# How a nanobody's contacts shape its predicted fit to a response regulator domain

## The target and its site

The target is a response regulator domain-containing protein from Hyphomicrobiales, and the stretch modelled here may be only one domain of it. Response regulators are bacterial signalling proteins that typically switch a cellular output on or off.

Target sequence: MERPRINGASRTEISPDLSSRERECILWVARGKSSWDIGHILGISDNTVNFHIKNAMRKLEVSSRTVAAVKALNSGIIEL

The binder is a nanobody, a single antibody domain that contacts its target mainly through three loops, CDR1, CDR2 and CDR3. Both chains are numbered sequentially from their first residue.

Starting nanobody: QVQLVESGGGVVQAGGSLRLSCAASGSISGIRSMAWYRQAPGNVRRLVAAINTENGYINYEDSVRGRFTISRDNAENTVSLQMNSLKPEDTAIYYCNVTQYSPSGLSINESWGQGTQVTVSS

Predicted structure:
Amino acid sequence: MERPRINGASRTEISPDLSSRERECILWVARGKSSWDIGHILGISDNTVNFHIKNAMRKLEVSSRTVAAVKALNSGIIEL
Amino acid sequence: QVQLVESGGGVVQAGGSLRLSCAASGSISGIRSMAWYRQAPGNVRRLVAAINTENGYINYEDSVRGRFTISRDNAENTVSLQMNSLKPEDTAIYYCNVTQYSPSGLSINESWGQGTQVTVSS
Repeated sequence: MERPRINGASRTEISPDLSSRERECILWVARGKSSWDIGHILGISDNTVNFHIKNAMRKLEVSSRTVAAVKALNSGIIEL
Repeated sequence: QVQLVESGGGVVQAGGSLRLSCAASGSISGIRSMAWYRQAPGNVRRLVAAINTENGYINYEDSVRGRFTISRDNAENTVSLQMNSLKPEDTAIYYCNVTQYSPSGLSINESWGQGTQVTVSS
């Protein structure tokens, strides 16, 4: 129940809610997979993978998929 | 903890066929995808074909579409690659790949075979 959607205290370290697909895509980004590879792993198109990664980047407030993966790892959203 | 054993590689003339096979054993629960990658000398390892085990989605690299067929054995965790109309450009080490999720979905494992050489002579 804890983290509210955000926000109040500006120091919360909890990342925004990623969807299941966004989290899955970022997990594979953290393993060095291309969007093409991720698409076949998840059974979706690479365009759909790119859409999810872009949304995850927006929610994490970052501008690259590598930084998104690092931030997600540090926040506990994904584990290696 | 998944062991992958590939077989079926070899030397074949252009226009010929080979069938690769990969058997997965060990801790095989949670397999999400089974795939073949290949690596030509001096190049990075690239996806050739894959099956998603949840929805059966199959994908192929464009250069092999129509010539290669990936399939999965229902009774065992075995994935095969039938390679027809082989070209010298198909020469590479072919690697079997399996991905698995933990029950929580927070972690993943990726397993690779040792690779099997395919050489297509002109």

The site on the target has three parts. One helix offers Glu24, Leu27, Trp28 and Arg31, a mix of charge and greasy surface, with Arg21 and Lys33 nearby. A second patch runs from His40 through Ile41 and Leu42 to Gly43. The third is the tail of the chain, around Glu79 and Leu80.

In the starting model, the nanobody's Arg32 (CDR1) formed a salt bridge with target Glu24 but also sat close to target Arg21, a like charge. In CDR2, Asn52 and Asn55 hydrogen-bonded to the target backbone at Ile41 and Gly43. In CDR3, Tyr101 and Ile108 covered target Leu27 and Trp28, Leu106 lay against target Glu79, and Glu110 paired with target Lys33.

None of this was measured: structures and outcomes alike are computed, and each verdict reflects how a structure prediction model scored the interface, not a binding experiment. Each trial below is compared with the reference, meaning the best design up to that point.

## CDR1 and CDR3 across the Glu24 helix, and the chain's tail

Trial 1 combined three edits in the nanobody: Arg32→His, Tyr101→Arg and Glu110→Val. The triple variant was a far poorer predicted binder, and the reference stayed as it was. Before the edits, Arg32 paired with target Glu24, Tyr101 lay on target Leu27 and Trp28 with a hydrogen bond to Trp28, and Glu110 paired with target Lys33. Afterwards the model could not settle on a reliable placement. Valine has no charge to offer Lys33, which may have contributed, but the three edits can't be separated here.

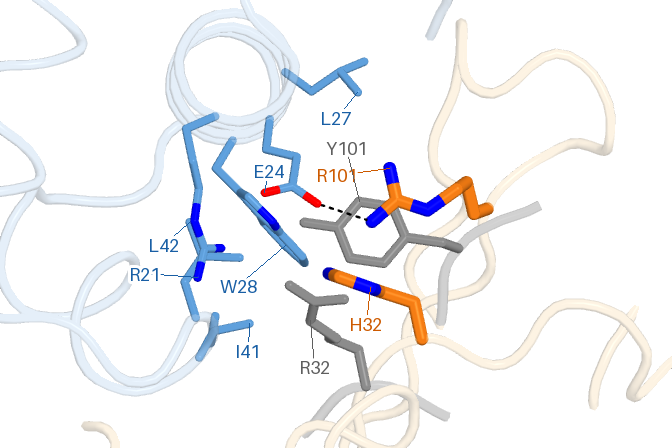
Close-up of Arg32→His and Tyr101→Arg, with the old side chains in gray, the new ones in orange, and target residues including Arg21, Glu24, Leu27 and Trp28 in blue. Dashes in these pictures mark polar contacts in a single prediction; the description keeps to bonds found in a majority of the models.

Trial 2 made one edit, Asn109→Ser in CDR3. By the model, the variant was about as likely to bind as the reference, which was kept. Asn109 had only grazed target Trp28, and Ser109 made a similarly light contact with target Arg31. Elsewhere, the nanobody's Ser107 gained contact with target Leu80 while Asn55 lost its hydrogen bond to the Gly43 backbone. A residue that contributes so little contact probably has little to lose when it shrinks.

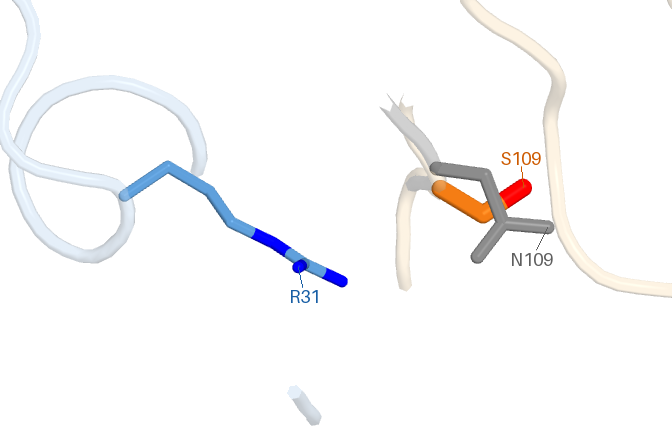
Close-up of Asn109→Ser beside target Arg31.

Trial 3 paired Thr99→Glu with Leu106→Met, both in CDR3. Together they were computed to be strongly unfavorable, so the reference did not change. Thr99 had rested on target Trp28 and Ile41, while Leu106 had touched target Glu79 and shared a backbone-to-backbone hydrogen bond with it. No dependable pose came back for the variant. Putting a charged glutamate against the greasy surface of Trp28 and Ile41 is the likelier problem, since methionine is still hydrophobic, though the pair was never split.

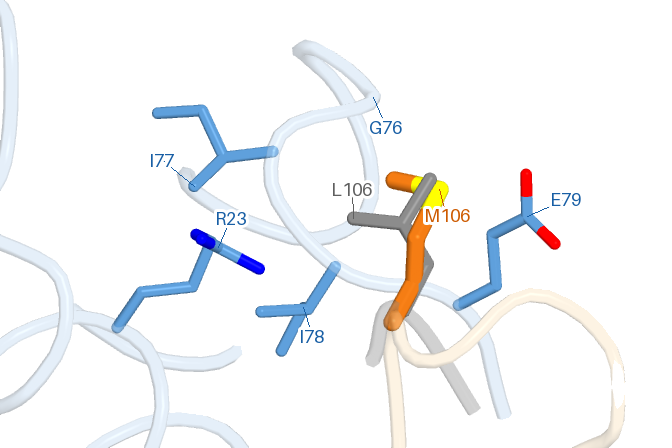
Close-up of Leu106→Met, laid onto the earlier design's pose, near target Arg23, Ile78 and Glu79.

## Positions 32 and 101, facing Glu24 and Trp28

Trial 4 changed Arg32→Tyr and Tyr101→Asp. Predicted affinity fell, and the reference held. The edits removed the positive charge that had paired with target Glu24 and the aromatic ring that had covered target Leu27 and Trp28, and the new interface was not modelled with confidence. A plausible reason is charge: Asp101 would bring a negative group toward a region where the target already has Glu24.

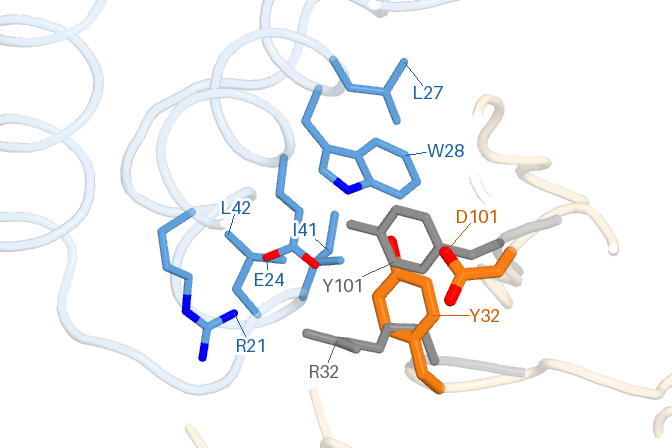
Close-up of Arg32→Tyr and Tyr101→Asp, laid onto the earlier design's pose, with target Arg21, Glu24, Leu27 and Trp28.

Trial 5 kept that same pair, Arg32→Tyr and Tyr101→Asp, and added Asn52→His in CDR2. The modelled interaction was again weaker than the reference, which remained in place. Asn52 had hydrogen-bonded to the backbone of target Ile41 and touched target Leu42 and Gly43, but the variant gave no trustworthy pose in which to see what His52 did. Because trial 4 had already fared worse without the histidine, this result says little about His52 itself.

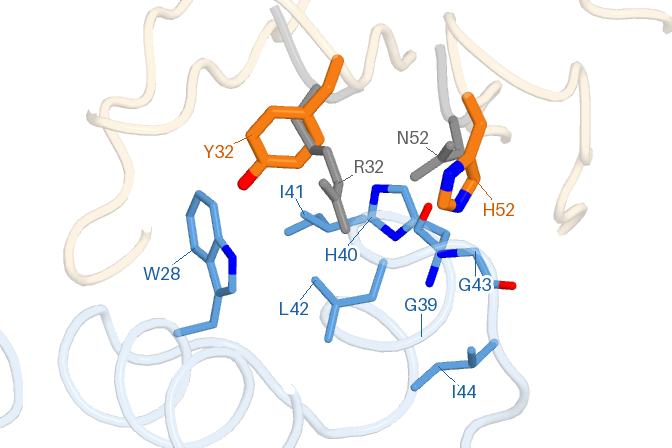
Close-up of Asn52→His and Arg32→Tyr, laid onto the earlier design's pose, near target Trp28, Ile41, Leu42 and Gly43.

Trial 6 tested Tyr101→Arg alone. The model saw essentially no difference in binding, and the reference was retained. Tyr101's contacts with target Leu27 and Trp28 disappeared, including the hydrogen bond to Trp28, and Arg101 only brushed target Glu24. The nanobody's Ile108 also lost its contact with target Arg31. With Arg32 still present to pair with Glu24, a second arginine may have had little left to gain.

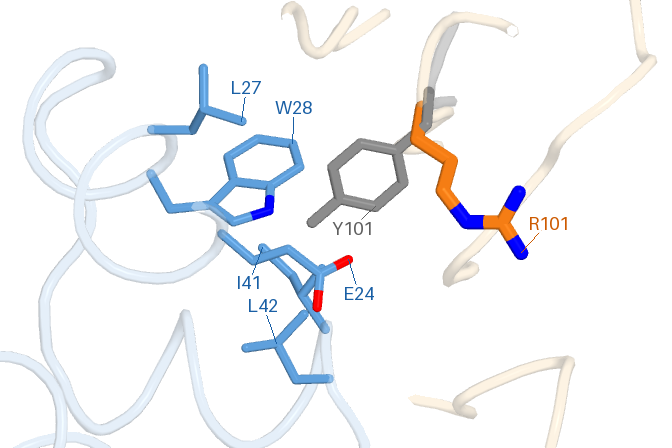
Close-up of Tyr101→Arg with target Glu24, Leu27 and Trp28.

Trial 7 tried Tyr101→Phe, which removes only the hydroxyl group. Predicted affinity was practically unchanged, so the reference stood. Phe101 kept its contact with target Leu27 and gained one with Glu24, while the contacts with target Trp28, hydrogen bond included, were gone. Keeping the aromatic ring probably preserved most of what the tyrosine supplied.

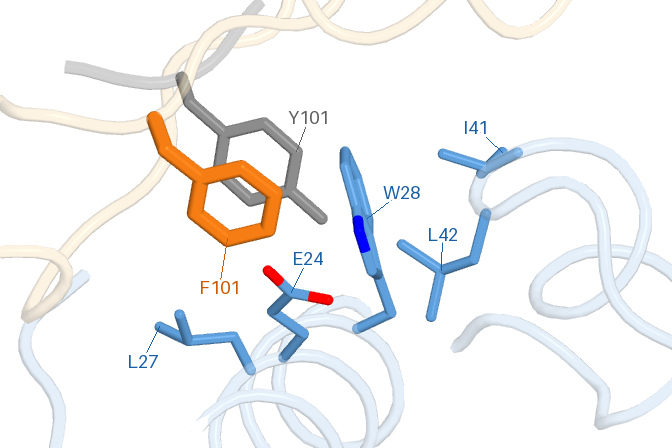
Close-up of Tyr101→Phe with target Glu24, Leu27 and Trp28.

## CDR3 against Trp28, Arg31 and Lys33

Trial 8 joined Ala50→His and Tyr57→Phe in CDR2 with Ile108→Asp in CDR3. The variant was far less likely to bind, by the model, and was not carried forward. Ala50 had made only slight contact with target His40, and Tyr57 had touched target Gly43. Ile108 had done more, covering target Leu27, Trp28 and Arg31, with its own backbone hydrogen-bonded to Arg31. The variant's pose was too uncertain to read. Swapping a greasy side chain for a charged one against Leu27 and Trp28 is the most suspect change, but it was not tested alone.

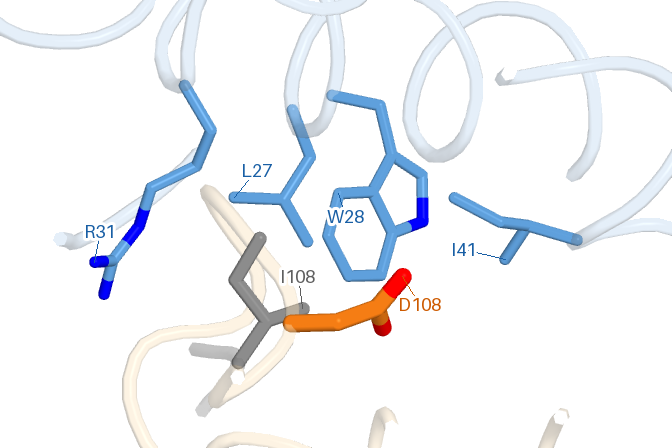
Close-up of Ile108→Asp, laid onto the earlier design's pose, with target Leu27, Trp28 and Arg31.

Trial 9 made two neighboring edits, Asn109→Gln and Glu110→Arg. This pair was computed to be highly unfavorable, and the reference was unchanged. Asn109 had made little contact, whereas Glu110 had held a salt bridge with target Lys33. The model found no convincing arrangement for the variant. Arg110 would set positive against positive at Lys33, which is a likely reason, although Gln109 could have added to the loss.

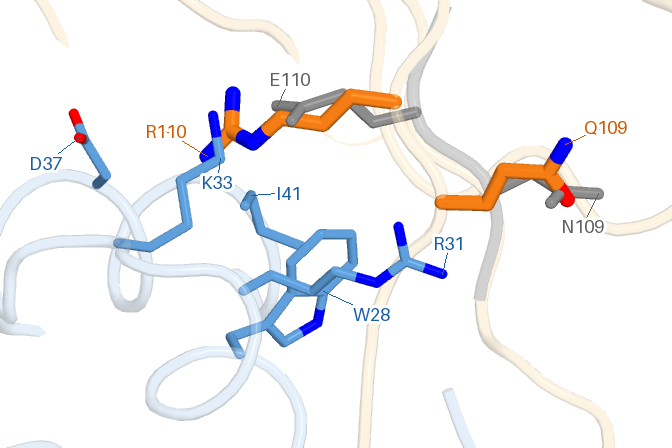
Close-up of Glu110→Arg and Asn109→Gln, laid onto the earlier design's pose, with target Trp28, Arg31 and Lys33.

Trial 10 changed the same position alone, Glu110→Tyr. It gave a poorer predicted binder, and the reference stayed. The salt bridge with target Lys33 had no counterpart that could be modelled with confidence. Tyrosine is neutral, so the loss of a negative charge facing Lys33 is a reasonable explanation, and this time no other edit clouds it.

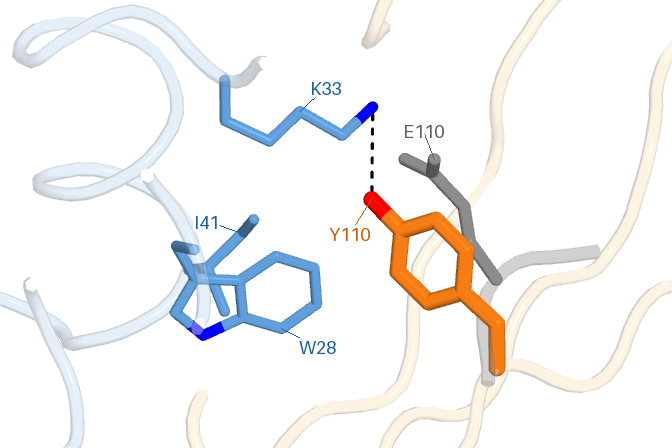
Close-up of Glu110→Tyr with target Trp28, Lys33 and Ile41.

## The 32 and 101 pair revisited

Trial 11 changed Arg32→Gln together with Tyr101→Arg. The modelled interaction got stronger, and this double variant became the new reference. Gln32 hydrogen-bonded to target Trp28 and touched target Ile41, while Arg101 took over the salt bridge with target Glu24, still close to the like charge of target Arg21. The nanobody's Glu110 also gained contact with Trp28. Tyr101→Arg alone had made no real difference, so the gain seems to depend on Gln32 or on the pairing. Perhaps removing one arginine freed Glu24 for the other. Arg32→Gln was never tried alone.

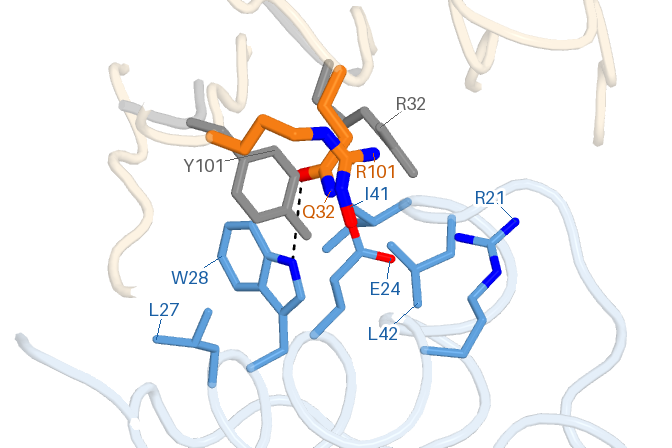
Close-up of Arg32→Gln and Tyr101→Arg with target Arg21, Glu24, Trp28 and Ile41.

## CDR2 on the Ile41 to Gly43 patch

Trial 12 put Asn52→Phe, Tyr57→Phe and Ser107→Asp into the new reference. Predicted affinity dropped sharply, and the reference was kept. In this reference, Asn52 hydrogen-bonded to the backbone of both target Ile41 and Leu42, Tyr57 touched target Gly43, and Ser107 lay against target Glu79. The variant's placement was not reliable. Phenylalanine cannot make the hydrogen bonds that Asn52's side chain made, which may explain part of the loss, but the three edits came together.

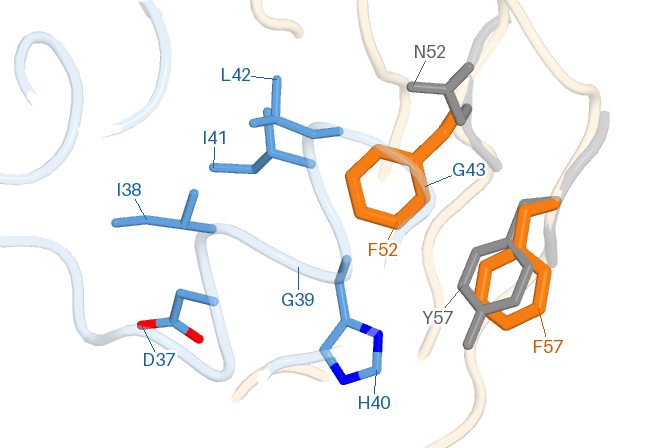
Close-up of Asn52→Phe and Tyr57→Phe, laid onto the earlier design's pose, with target His40, Ile41, Leu42 and Gly43.

Trial 13 brought in Gln32→Glu, Tyr57→Asp and Arg101→Lys. The result was a much poorer predicted binder, and the reference did not move. Gln32's contacts with target Trp28 and Ile41, Tyr57's with Gly43 and Arg101's salt bridge with Glu24 all gave way to an unresolved pose. Lysine keeps the positive charge, so the two new acidic groups are the more likely trouble, though nothing here isolates them.

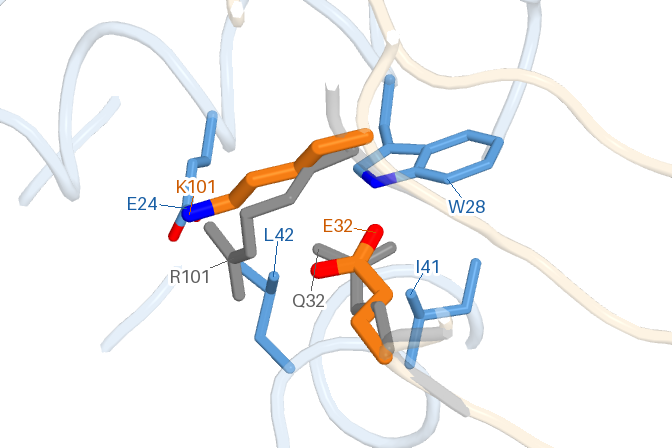
Close-up of Gln32→Glu and Arg101→Lys, laid onto the earlier design's pose, with target Glu24, Trp28 and Ile41.

Trial 14 was a single edit, Asn52→Tyr. By the model, it made binding far less likely, and the reference remained. Asn52 had been hydrogen-bonded to the backbone of target Ile41 and Leu42 and in contact with Leu42 and Gly43, and none of this could be confidently modelled with tyrosine there. The much larger side chain probably does not fit the space that asparagine filled.

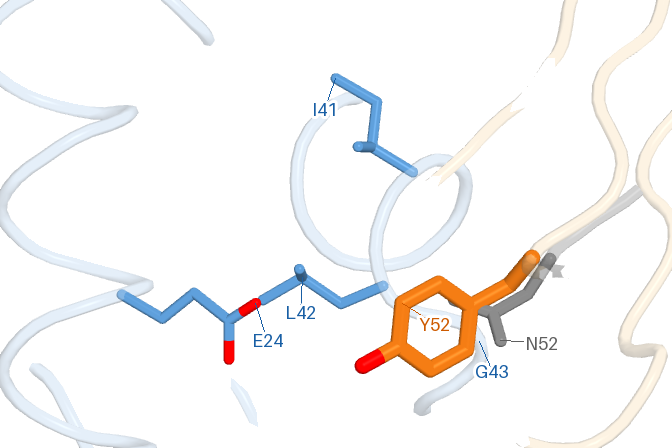
Close-up of Asn52→Tyr with target Ile41, Leu42 and Gly43.

Trial 15 changed Asn55→Ser. The computed outcome was a near tie, and the reference was retained. Asn55 had hydrogen-bonded to the backbone of target Gly43, and Ser55 kept no lasting contact with the target. Serine's shorter side chain may simply not reach, and the prediction suggests that this one hydrogen bond is dispensable.

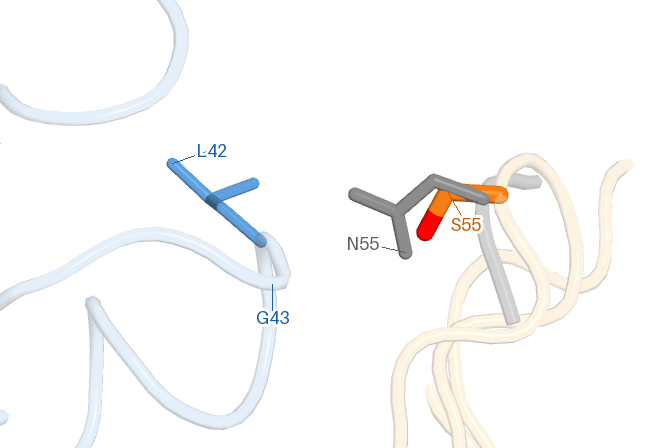
Close-up of Asn55→Ser with target Leu42 and Gly43.

## The CDR3 tip beside Glu79 and Leu80

Trial 16 made the edit Ser107→Glu. It was computed to be favorable, and the variant became the new reference. The contacts do not readily explain this: Ser107 had rested against target Glu79, and Glu107 placed a like charge near that same residue, which would normally count against it. Elsewhere, the nanobody's Arg101 was no longer close to target Arg21, a small relief that may have helped.

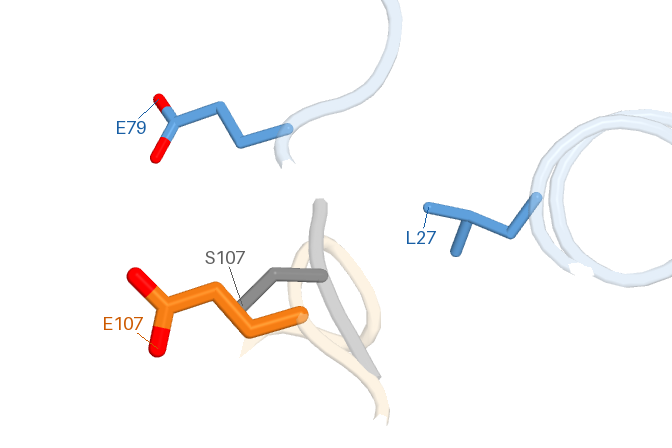
Close-up of Ser107→Glu with target Leu27 and Glu79.

Trial 17 combined Glu107→Gln, Ile108→Val and Asn109→Ser. This was a better predicted binder again, and it replaced the reference. Gln107 hydrogen-bonded to target Glu79 and to the backbone of target Leu80, and touched both residues. Val108 kept its contact with target Leu27 and Trp28 and its backbone hydrogen bond to Arg31, giving up only the side-chain contact with Arg31. Ser109 still barely met Trp28. Contacts also appeared from Gln32 to Trp28, as a hydrogen bond, and from Leu106 to Glu79. Replacing a like charge with a neutral, polar side chain beside Glu79 is the likeliest source of the gain, but the edits were not separated.

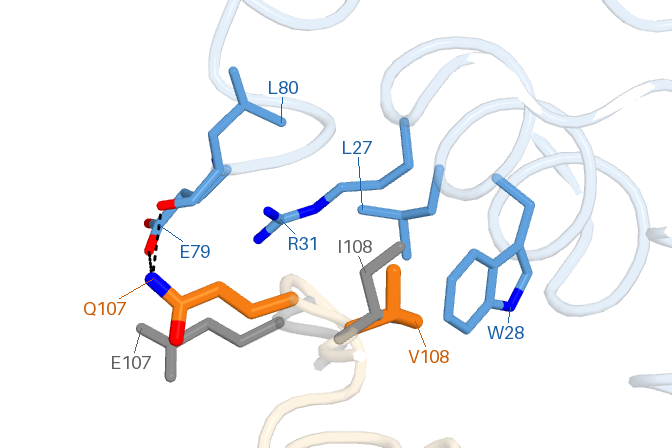
Close-up of Ile108→Val and Glu107→Gln with target Leu27, Trp28, Arg31, Glu79 and Leu80.

The trial 17 variant is the overall best, and it is a far better predicted binder than the starting nanobody. It carries Gln32, Arg101, Gln107, Val108 and Ser109.

Final nanobody: QVQLVESGGGVVQAGGSLRLSCAASGSISGIQSMAWYRQAPGNVRRLVAAINTENGYINYEDSVRGRFTISRDNAENTVSLQMNSLKPEDTAIYYCNVTQRSPSGLQVSESWGQGTQVTVSS

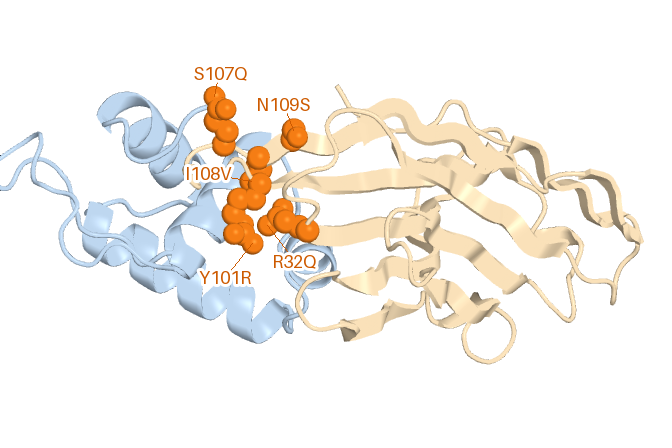
The whole final complex, with the target in pale blue, the binder in pale orange, and the side chains that differ from the start as orange spheres.

## What this target wants from a binder

The predictions favor a positive side chain facing target Glu24, with a neutral polar one beside it. Arg101 with Gln32 did better than the starting Arg32 with Tyr101, while changing position 101 alone to arginine or phenylalanine made no real difference. Variants with aspartate at 101 or glutamate at 32 fared worse, always alongside other edits.

Against target Leu27 and Trp28, they favor a compact hydrophobic residue at 108. Isoleucine and valine both appear in well-ranked designs, and aspartate appeared only in a failed combination. Thr99 also looks worth keeping, although its one replacement, glutamate, was tested with a second edit.

Near target Lys33, position 110 should stay negative. Tyrosine alone weakened the prediction, and the variants with valine or arginine, mixed with other edits, did worse still.

On the Ile41 to Gly43 patch, Asn52 is the residue to protect. Tyrosine alone was strongly unfavorable there, and phenylalanine failed in company. Asn55 tolerated serine, so it has more freedom. Position 57 was changed only within failed groups and remains an open question.

Beside target Glu79 and Leu80, glutamine at 107 has the best support, since it is polar without adding a negative charge. Charge alone does not settle the matter, because glutamate there also beat serine. Position 109 accepts serine with little consequence.

The main things to avoid, then, are bulky aromatics at 52, loss of the negative charge at 110 and, with less certainty, acidic groups against the greasy surface around Trp28.